User: The target is an SCP2 domain-containing protein from Aeribacillus: MFDFLLEKANDHHFLKPLFPARPMFIAFEFGQSIYCYQLDLEGLRRVDGNIESIDVKIIGNEEQMEELITGQLKLQQLMKLKAVKVEGRFRDILRLESVLSLLA

The starting antibody Fv, numbered sequentially along each chain, is: VH: EVQLVQSGAEVKKPGSSVKVSCKASGGSFSGRAISWVRQAPGQGLEWMGVIFPRYGLTNYAQKFQGRVTITADESTSTAYMELSSLRSEDTAVYYCARKPPLRRGFSLGYWGQGTLVTVSS VL: NFMLTQPHSVSESPGKTVTISCTRSSGSISSNYYQWYQQRPGSAPTTVIYENKKRPSGVPDRFSGSIDSSSNSASLTISGLKTEDEADYYCQSGDGSRNIVVFGGGTKLTVL

Computed backbone of the complex, before any changes:
């Protein structure tokens, strides 16, 4: 599911000005699984789930994650529909939404 | 395999309404957007609106706002498009179409066979 | 909202190459993804290109798609034209933030 985002983020250098200078750690949680990613100026990569701090966590089911990562629904739309739960600082959530929109 | 099977052709009088069904099989129904697109004889494709069945979330093209209603029944995996106040200009083939999984850009990869609606006196 | 403009018709001989343009009226071509559909008379459309340049399984590699920022357009290119390529072709895009789908007016391809 998320390999698609890794491919796009890492192959498109013109997207790098939108990536954060400080590393941003992102968790996608569905079912009993947690998928963790690091986003920085070098791109997006999968990281070990033992990361001590997560900047943004998105909780939902597999179909809702697909809706998000393919751009079928925006993160803010999914939040308003109460389809996903999002934990994190507002600024980090807005940054993630902008990045996902360009990658999707 | 994903299939979209639509209801049969209809002949309607001006001023009446038509309701076209689109039954989906072979894949998740509730998590996929369904669009309705029409094509008048000899004319191009015209998008009418979309529904996200899980949420009942709809959006309609401005041209059809106020005359079109798109609904979905998750229990039967069926979407519906109802067009009211029919005119002769509404004579067209009406298609339902679904976004395939893991595609960006609102791709309409699965199409129903089309339903001819003829509006004549 | 934006519009997508296509030539009404194009024609070319078998074995040659044709390019069908799809020009966006406002905003950047790069803001959205573009699909191309083939439609034969009496049939539903079928996808030949999605996400600007990707081909569904079963679509031959002589079909290719591209976008061009300088002309603000998307293009479908069909090389090695065959008589079975004679059809109507539609470009399509959308605006994910508004859940809107936009079609071009369609192009009739004749293979002479």
């Amino acid at each position: 599911m998320f390999d698609f985002l890794l491919e796009k983020a890492n192959d498109h250098h013109f997207l790098k000005p939108l990536f954060p200078a400080r590393p941003m750690f992102i968790a996608f949680e569905f079912g009993q699984s947690i998928y963790c990613y690091q986003l920085d100026l070098e791109g997006l990569r999968r990281v070990d789930g033992n990361i001590e701090s997560i900047d943004v966590k998105i909780i939902g089911n597999e179909e809702q994650m697909e809706e998000l990562i393919t751009g079928q629904l925006k993160l803010q739309q999914l939040m308003k529909l109460k389809a996903v739960k999002v934990e994190g600082r507002f600024r980090d959530i807005l940054r993630l939404e902008s990045v996902l929109s360009l990658l999707a | 395999e994903v299939q979209l099977v639509q209801s049969g052709a209809e002949v309607k009088k001006p001023g009446s309404s038509v309701k076209v069904s689109c039954k989906a099989s072979g894949g998740s129904f509730s998590g996929r957007a369904i669009s309705w697109v029409r094509q008048a004889p000899g004319q191009g494709l015209e998008w009418m609106g979309v529904i996200f069945p899980r949420y009942g979330l709809t959006n309609y093209a401005q041209k059809f706002q106020g005359r079109v209603t798109i609904t979905a029944d998750e229990s039967t995996s069926t979407a519906y498009m109802e067009l009211s106040s029919l005119r002769s200009e509404d004579t067209a083939v009406y298609y339902c179409a679904r976004k395939p999984p893991l595609r960006r850009g609102f791709s309409l990869g699965y199409w129903g066979q089309g339903t001819l609606v003829t509006v004549s006196s | 909202n934006f519009m997508l403009t296509q030539p009404h018709s194009v024609s070319e001989s078998p074995g040659k190459t044709v390019t069908i343009s799809c020009t966006r009226s406002s905003g950047s071509i790069s803001s959205n993804y573009y699909q191309w559909y083939q439609q034969r008379p009496g049939s539903a459309p079928t996808t030949v290109i999605y996400e600007n340049k990707k081909r569904p399984s079963g679509v031959p590699d002589r079909f290719s798609g591209s976008i061009d920022s300088s002309s603000n357009s998307a293009s479908l290119t069909i090389s090695g034209l065959k008589t079975e390529d004679e059809a109507d072709y539609y470009c399509q895009s959308g605006d994910g933030s508004r859940n809107i789908v936009v079609f071009g007016g369609g192009t009739k391809l004749t293979v002479l």

All structures and binding outcomes here are computed predictions, not measurements.

Heavy Ala33 grazes target Gln72. Should I expect Ala33Ile to leave binding intact, or change it?

Reply: Expect a change for the better. Isoleucine packs against target Gln72, probably filling space that alanine leaves empty. This mutant becomes the template, the design that further mutations build on.

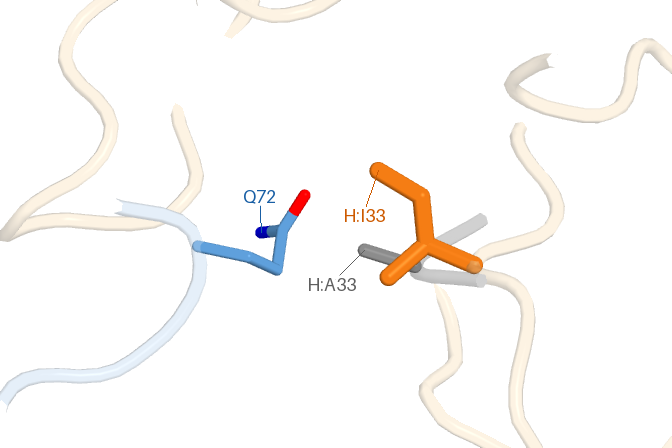
Heavy Ala33Ile beside target Gln72, with the old side chain gray, the new one orange and the target blue. Dashes in these pictures mark polar contacts in a single prediction; the text follows the consensus of the predictions, so the two can differ.

User: Heavy Leu102 lies against target Met1 and Glu66. Will heavy Ile33Ser/Leu102Gly let the binder engage more strongly?

Reply: No, far less strongly, by prediction. No reliable pose emerges, perhaps because both positions give up packing.

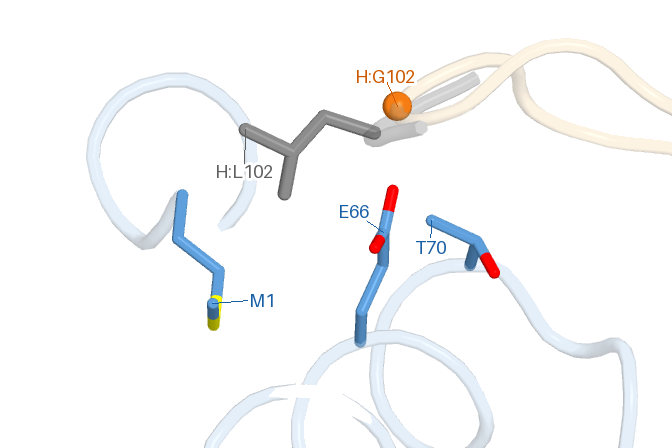
Heavy Leu102Gly with target Met1, Glu66 and Thr70.

User: Indicate whether heavy Leu102Gly alone raises, lowers or preserves binding.

Reply: It lowers predicted binding. Glycine keeps the backbone hydrogen bond to target Glu66 but loses leucine's packing, the likely cost. The drop is milder than the double mutant's, suggesting that heavy Ile33Ser also hurts.

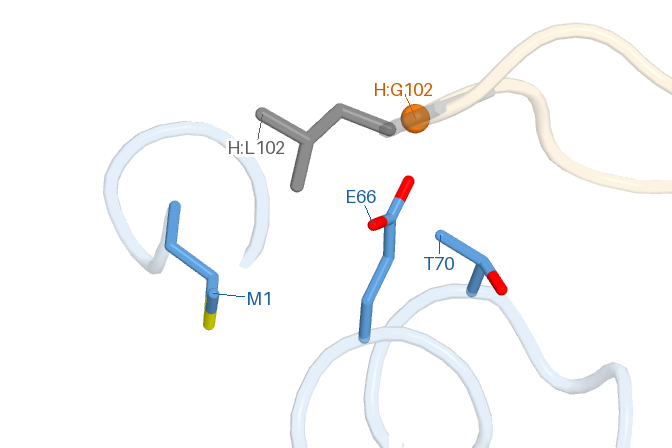
Heavy Leu102Gly near target Met1, Glu66 and Thr70.

User: Heavy Tyr55 hydrogen-bonds to target Glu67 and rests against it, Leu73, Leu81 and Ala83. Heavy Pro100 skims target Glu66, where heavy Leu102 packs. Assess whether heavy Tyr55Asp/Pro100Lys/Leu102Tyr is likely to gain or lose affinity.

Reply: It is predicted to lose a great deal, and its placement is uncertain. Aspartate should suit a hydrophobic patch beside a glutamate poorly, but no single mutation can be blamed.

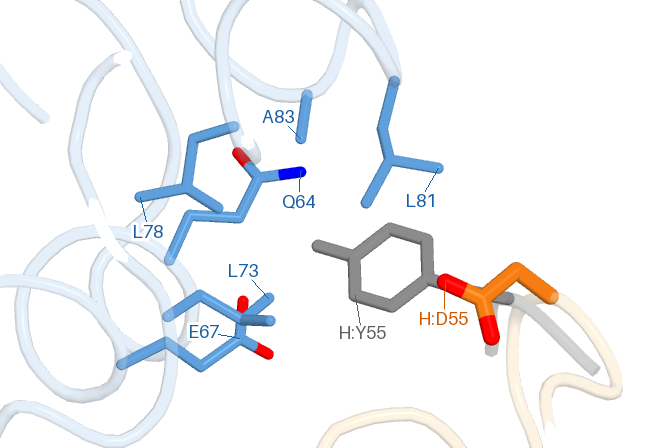
Heavy Tyr55Asp, overlaid on the template's pose, with target Glu67, Leu73, Leu81 and Ala83.

User: Heavy Phe52 contacts target Glu67, Gln72 and Leu73, while heavy Arg103 just reaches target Thr70. Is heavy Phe52Trp/Leu102Asp/Arg103Leu likely to strengthen binding?

Reply: No, modelled binding weakens greatly, with no dependable pose. Tryptophan may be too bulky, or aspartate may repel target Glu66.

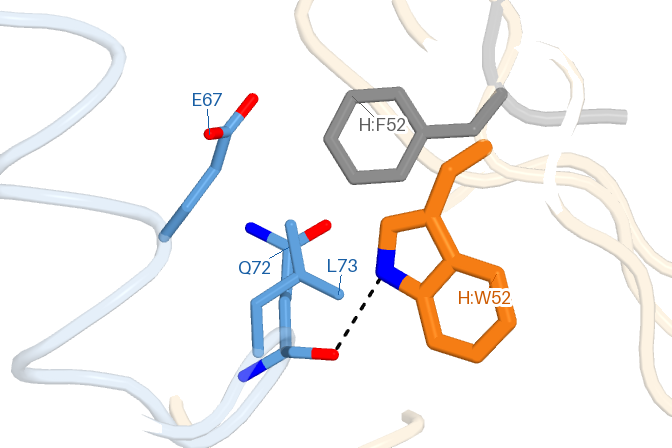
Heavy Phe52Trp with target Glu67, Gln72 and Leu73.

User: Heavy Phe106 brushes target Gln72. Should Phe106Leu be considered a downgrade from the template?

Reply: No, it is predicted to be a lateral move. Leucine makes the same marginal contact, so the ring seems dispensable. The template keeps phenylalanine.

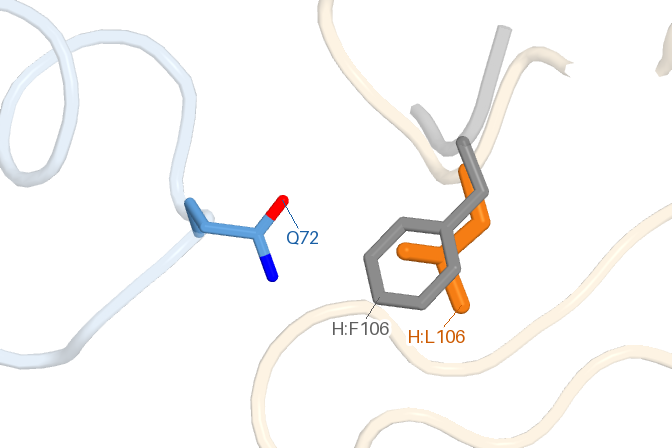
Heavy Phe106Leu beside target Gln72.

User: Heavy Arg54 forms salt bridges with target Glu63 and Glu67. Should I expect Arg54Ser to leave binding intact, or change it?

Reply: Expect it to improve, making this the new template. Serine only grazes target Glu63, so the local contacts don't explain the gain. Elsewhere, heavy Arg104 gains hydrogen bonds to the backbone of target Phe4 and Leu103, so the antibody may settle differently.

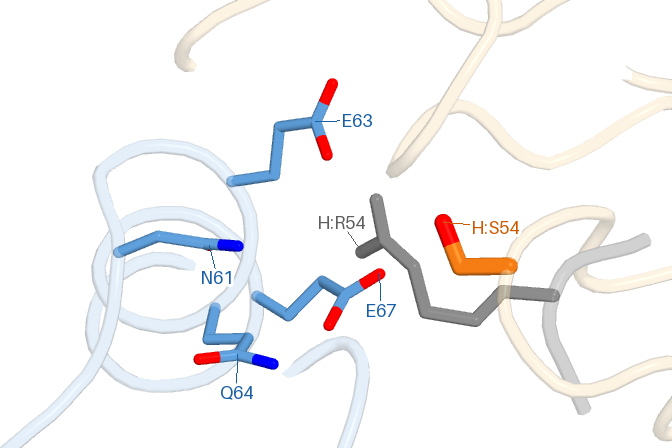
Heavy Arg54Ser with target Asn61, Glu63, Gln64 and Glu67.

User: Heavy Leu102 now sits against target Phe4 and Glu66. Will Leu102Gly let this template engage more strongly?

Reply: No, predicted binding is much weaker. The backbone bond to target Glu66 survives, but the packing goes, as do heavy Arg104's new bonds. Leucine may help hold CDR-H3 in position.

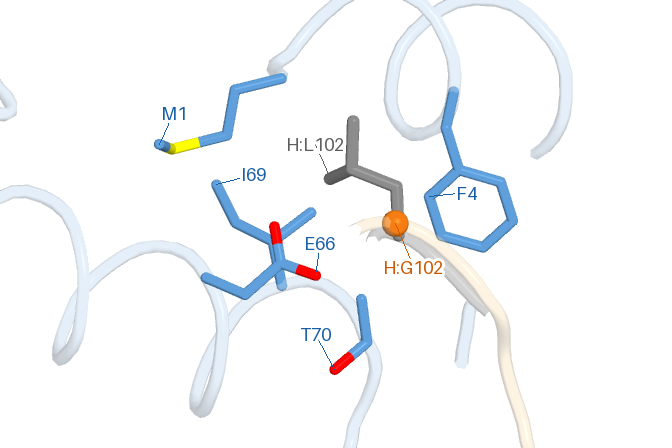
Heavy Leu102Gly with target Phe4, Glu66, Ile69 and Thr70.

User: Heavy Tyr55 still bonds to target Glu67 and covers the adjacent hydrophobic patch. Indicate whether Tyr55Met raises, lowers or preserves binding.

Reply: It sharply lowers computed binding. Methionine touches target Leu73, Leu78 and Ala83 but loses Glu67 and Leu81, and hydrogen bonds elsewhere disappear. The site apparently prefers a ring with a polar tip to a flexible hydrophobic chain.

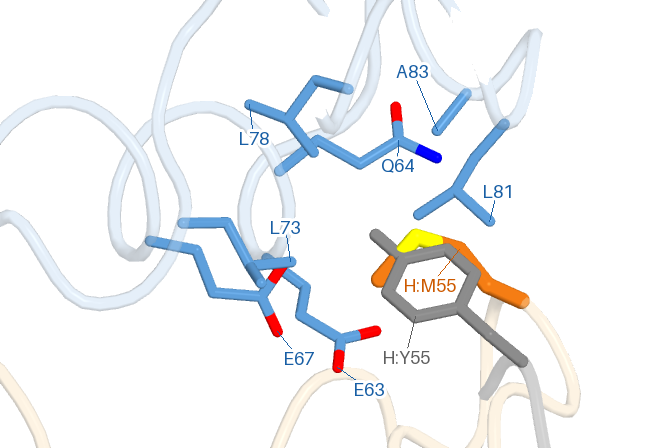
Heavy Tyr55Met with target Glu67, Leu73, Leu78, Leu81 and Ala83.

User: Heavy Gly31 scarcely meets target Glu63 and Glu67. Assess whether Gly31Tyr is likely to gain or lose affinity.

Reply: Likely neither; predicted affinity holds. Tyrosine leans on target Glu63 while heavy Ser28 loses its hydrogen bond there, possibly an even trade. The template is unchanged.

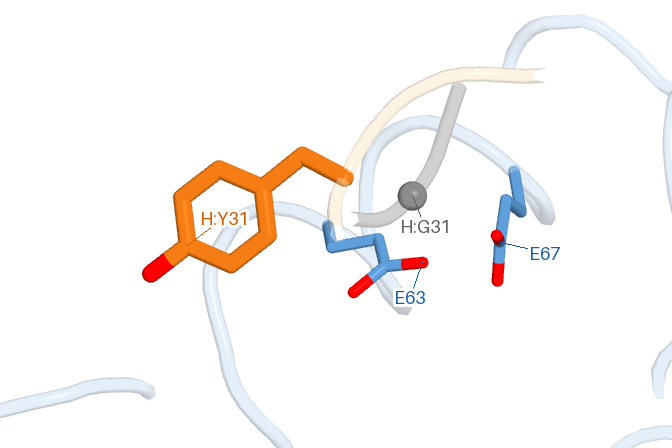
Heavy Gly31Tyr with target Glu63 and Glu67.

User: Heavy Phe52 now rests on target Gln72 and Leu73. Is heavy Gly31Leu/Phe52Tyr likely to strengthen binding?

Reply: Yes, that is the prediction, and both mutations join the template. Tyrosine keeps the packing and adds a hydrogen bond to target Gln72, while leucine finds no lasting contact. The hydroxyl is a plausible cause, though neither mutation is isolated.

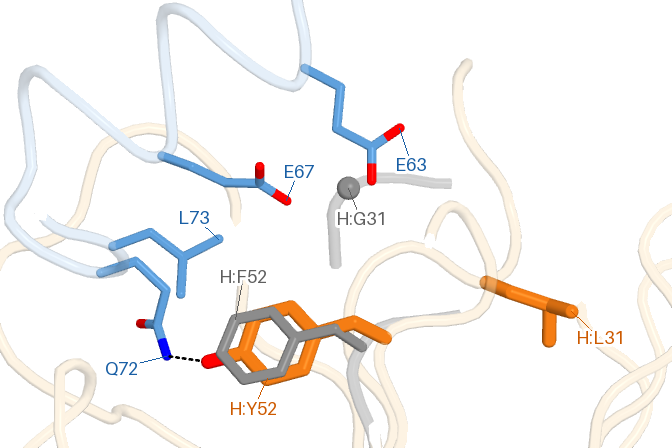
Heavy Gly31Leu/Phe52Tyr with target Glu63, Glu67, Gln72 and Leu73.

User: Heavy Lys99 hydrogen-bonds to target Gln72, and light Asn99 skims target Leu73. Should heavy Lys99Arg/light Asn99Leu be considered a downgrade?

Reply: Yes, a predicted downgrade. Arginine bonds to and packs against target Gln72, which leucine only brushes. Heavy Tyr52 switches its hydrogen bond to target Glu67, so arginine may be competing with it in this setting.

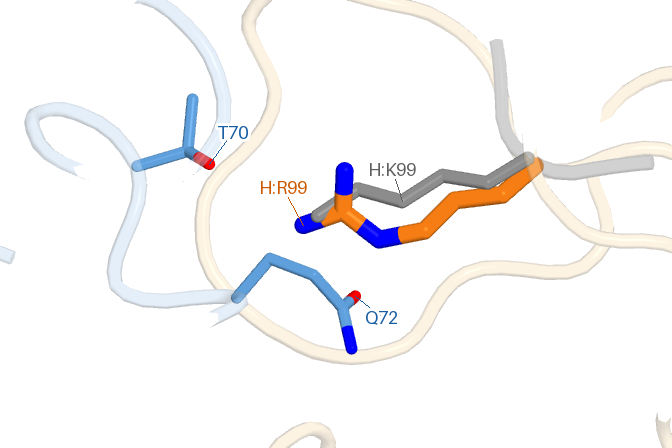
Heavy Lys99Arg with target Thr70 and Gln72.

User: Heavy Ser107 has no consistent target contact. Should I expect heavy Lys99Arg/Ser107Asp to leave binding intact, or change it?

Reply: Expect a change for the worse. Arginine meets target Gln72 without lysine's hydrogen bond, and aspartate finds no partner. Heavy Tyr52 stops packing against target Gln72 and bonds to its backbone instead. A poorer fit there may be responsible.

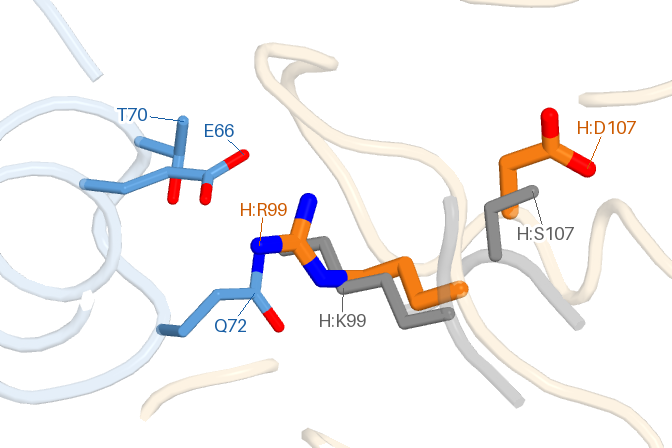
Heavy Lys99Arg/Ser107Asp with target Glu66, Thr70 and Gln72.

User: Heavy Gly56 sits clear of the target. Will Gly56Asp let the binder engage more strongly?

Reply: No, about as strongly in the model, presumably because aspartate also stays clear. The template keeps glycine.

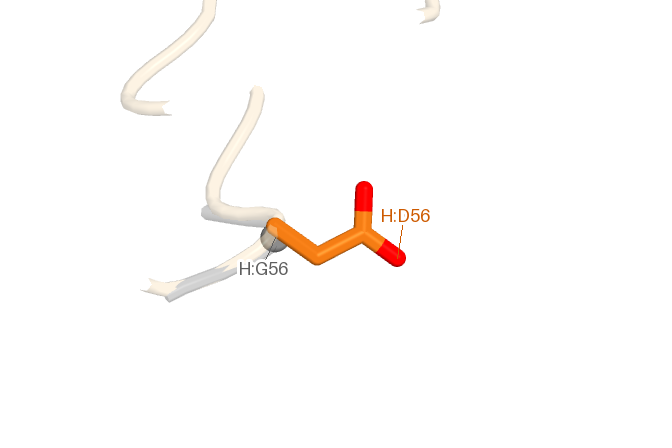
Heavy Gly56Asp, with no target residue near enough to draw.

User: Heavy Leu102 still lies against target Phe4 and Glu66. Indicate whether Leu102Gly raises, lowers or preserves this template's binding.

Reply: It greatly lowers predicted binding. Again the packing vanishes along with heavy Arg104's bonds to the target backbone, supporting the idea that leucine braces the loop.

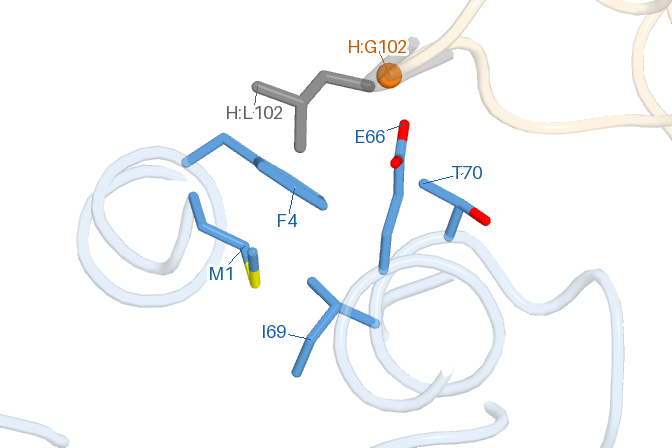
Heavy Leu102Gly near target Phe4, Glu66, Ile69 and Thr70.

User: Besides those bonds, heavy Arg104 pairs with target Glu7 and contacts Phe4, Lys8 and Ala104. Light Ser97 touches target Lys74 and bonds through its backbone to target Gln72 and Gln77. Heavy Tyr52 also bonds to that Gln72. Assess whether heavy Tyr52Phe/heavy Arg104Ala/light Ser97Tyr is likely to gain or lose affinity.

Reply: It is expected to lose affinity. Phenylalanine and the new tyrosine still pack, but alanine hardly reaches the target, and the mutated positions lose their polar links. Any of those losses could contribute.

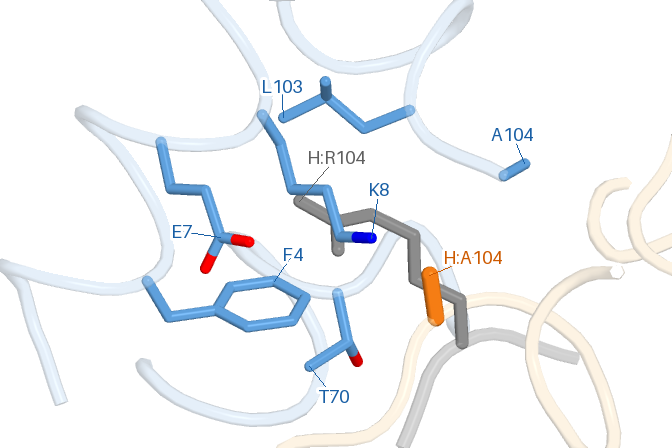
Heavy Arg104Ala with target Phe4, Glu7, Lys8, Leu103 and Ala104.

User: Heavy Pro53 makes no stable target contact, heavy Lys99 still bonds to target Gln72, and light Asn99 grazes target Leu73. Is heavy Pro53Ala/heavy Lys99Arg/light Asn99Leu likely to strengthen binding?

Reply: Yes, predicted binding improves, and this becomes the template. Alanine and leucine make no lasting contact, but arginine takes over the salt bridge to target Glu66 from heavy Arg32 and hydrogen-bonds to target Thr70 and Gln72. Heavy Pro101 and Gly105 also gain contacts.

The same mutant without heavy Pro53Ala is a downgrade, so that mutation makes the difference in this combination. Removing proline may relax CDR-H2 enough to accommodate the arginine.

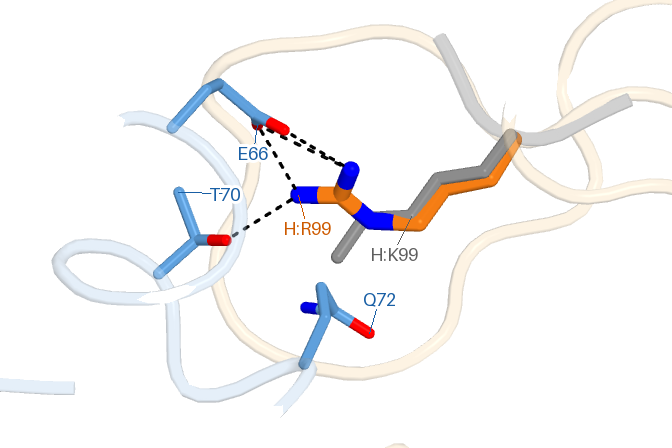
Heavy Lys99Arg with target Glu66, Thr70 and Gln72.

User: Heavy Pro101 now packs against target Glu66, heavy Arg99's salt-bridge partner. Should heavy Arg99Ser/Pro101Lys be considered a downgrade?

Reply: Yes, a large predicted downgrade, with no trustworthy pose. Serine is probably too short for arginine's network, and replacing proline may reshape the loop; the effects can't be separated.

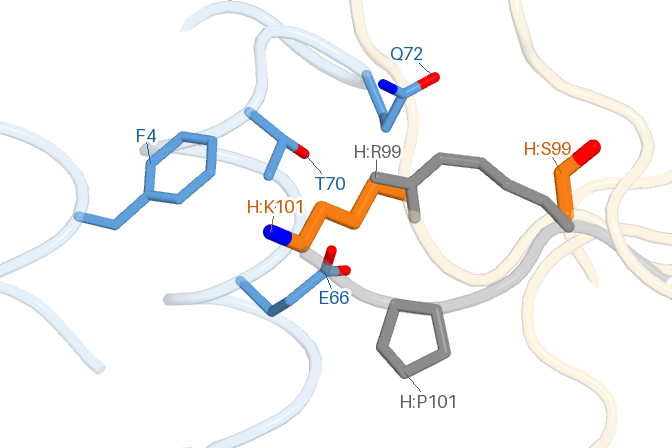
Heavy Arg99Ser/Pro101Lys, overlaid on the template's pose, with target Phe4, Glu66, Thr70 and Gln72.

User: Which design is best overall, and what does this target want?

Reply: The best carries heavy Gly31Leu/Ala33Ile/Phe52Tyr/Pro53Ala/Arg54Ser/Lys99Arg and light Asn99Leu. Its interface is confidently modelled, and its predicted binding is far better than the starting design's.

Its sequence is: VH: EVQLVQSGAEVKKPGSSVKVSCKASGGSFSLRIISWVRQAPGQGLEWMGVIYASYGLTNYAQKFQGRVTITADESTSTAYMELSSLRSEDTAVYYCARRPPLRRGFSLGYWGQGTLVTVSS VL: NFMLTQPHSVSESPGKTVTISCTRSSGSISSNYYQWYQQRPGSAPTTVIYENKKRPSGVPDRFSGSIDSSSNSASLTISGLKTEDEADYYCQSGDGSRLIVVFGGGTKLTVL

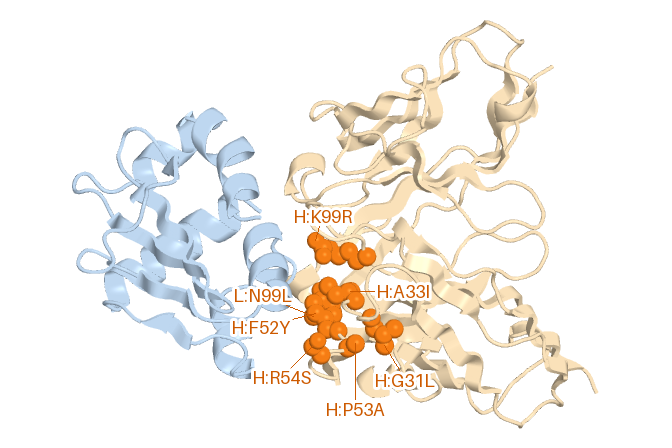
The final complex, with the target pale blue, the binder pale orange and the mutated side chains as orange spheres.

The predictions favor surrounding target Gln72 with a branched hydrophobic residue at heavy 33, tyrosine at heavy 52, and backbone hydrogen bonds from heavy Gly105 and light Ser97. They favor tyrosine at heavy 55 to span target Glu67 and the nearby hydrophobic patch, leucine at heavy 102 against target Phe4 and Glu66, and probably arginine at heavy 104 to reach target Glu7 and the target backbone. Arginine at heavy 99 is favored only in the combination containing heavy Pro53Ala.

They argue against stripping heavy 102 of its side chain, trading heavy Tyr55 for methionine, or replacing several interface anchors together. Nor does every target glutamate need a positive partner: at heavy 54, a small serine is favored over a salt-bridging arginine.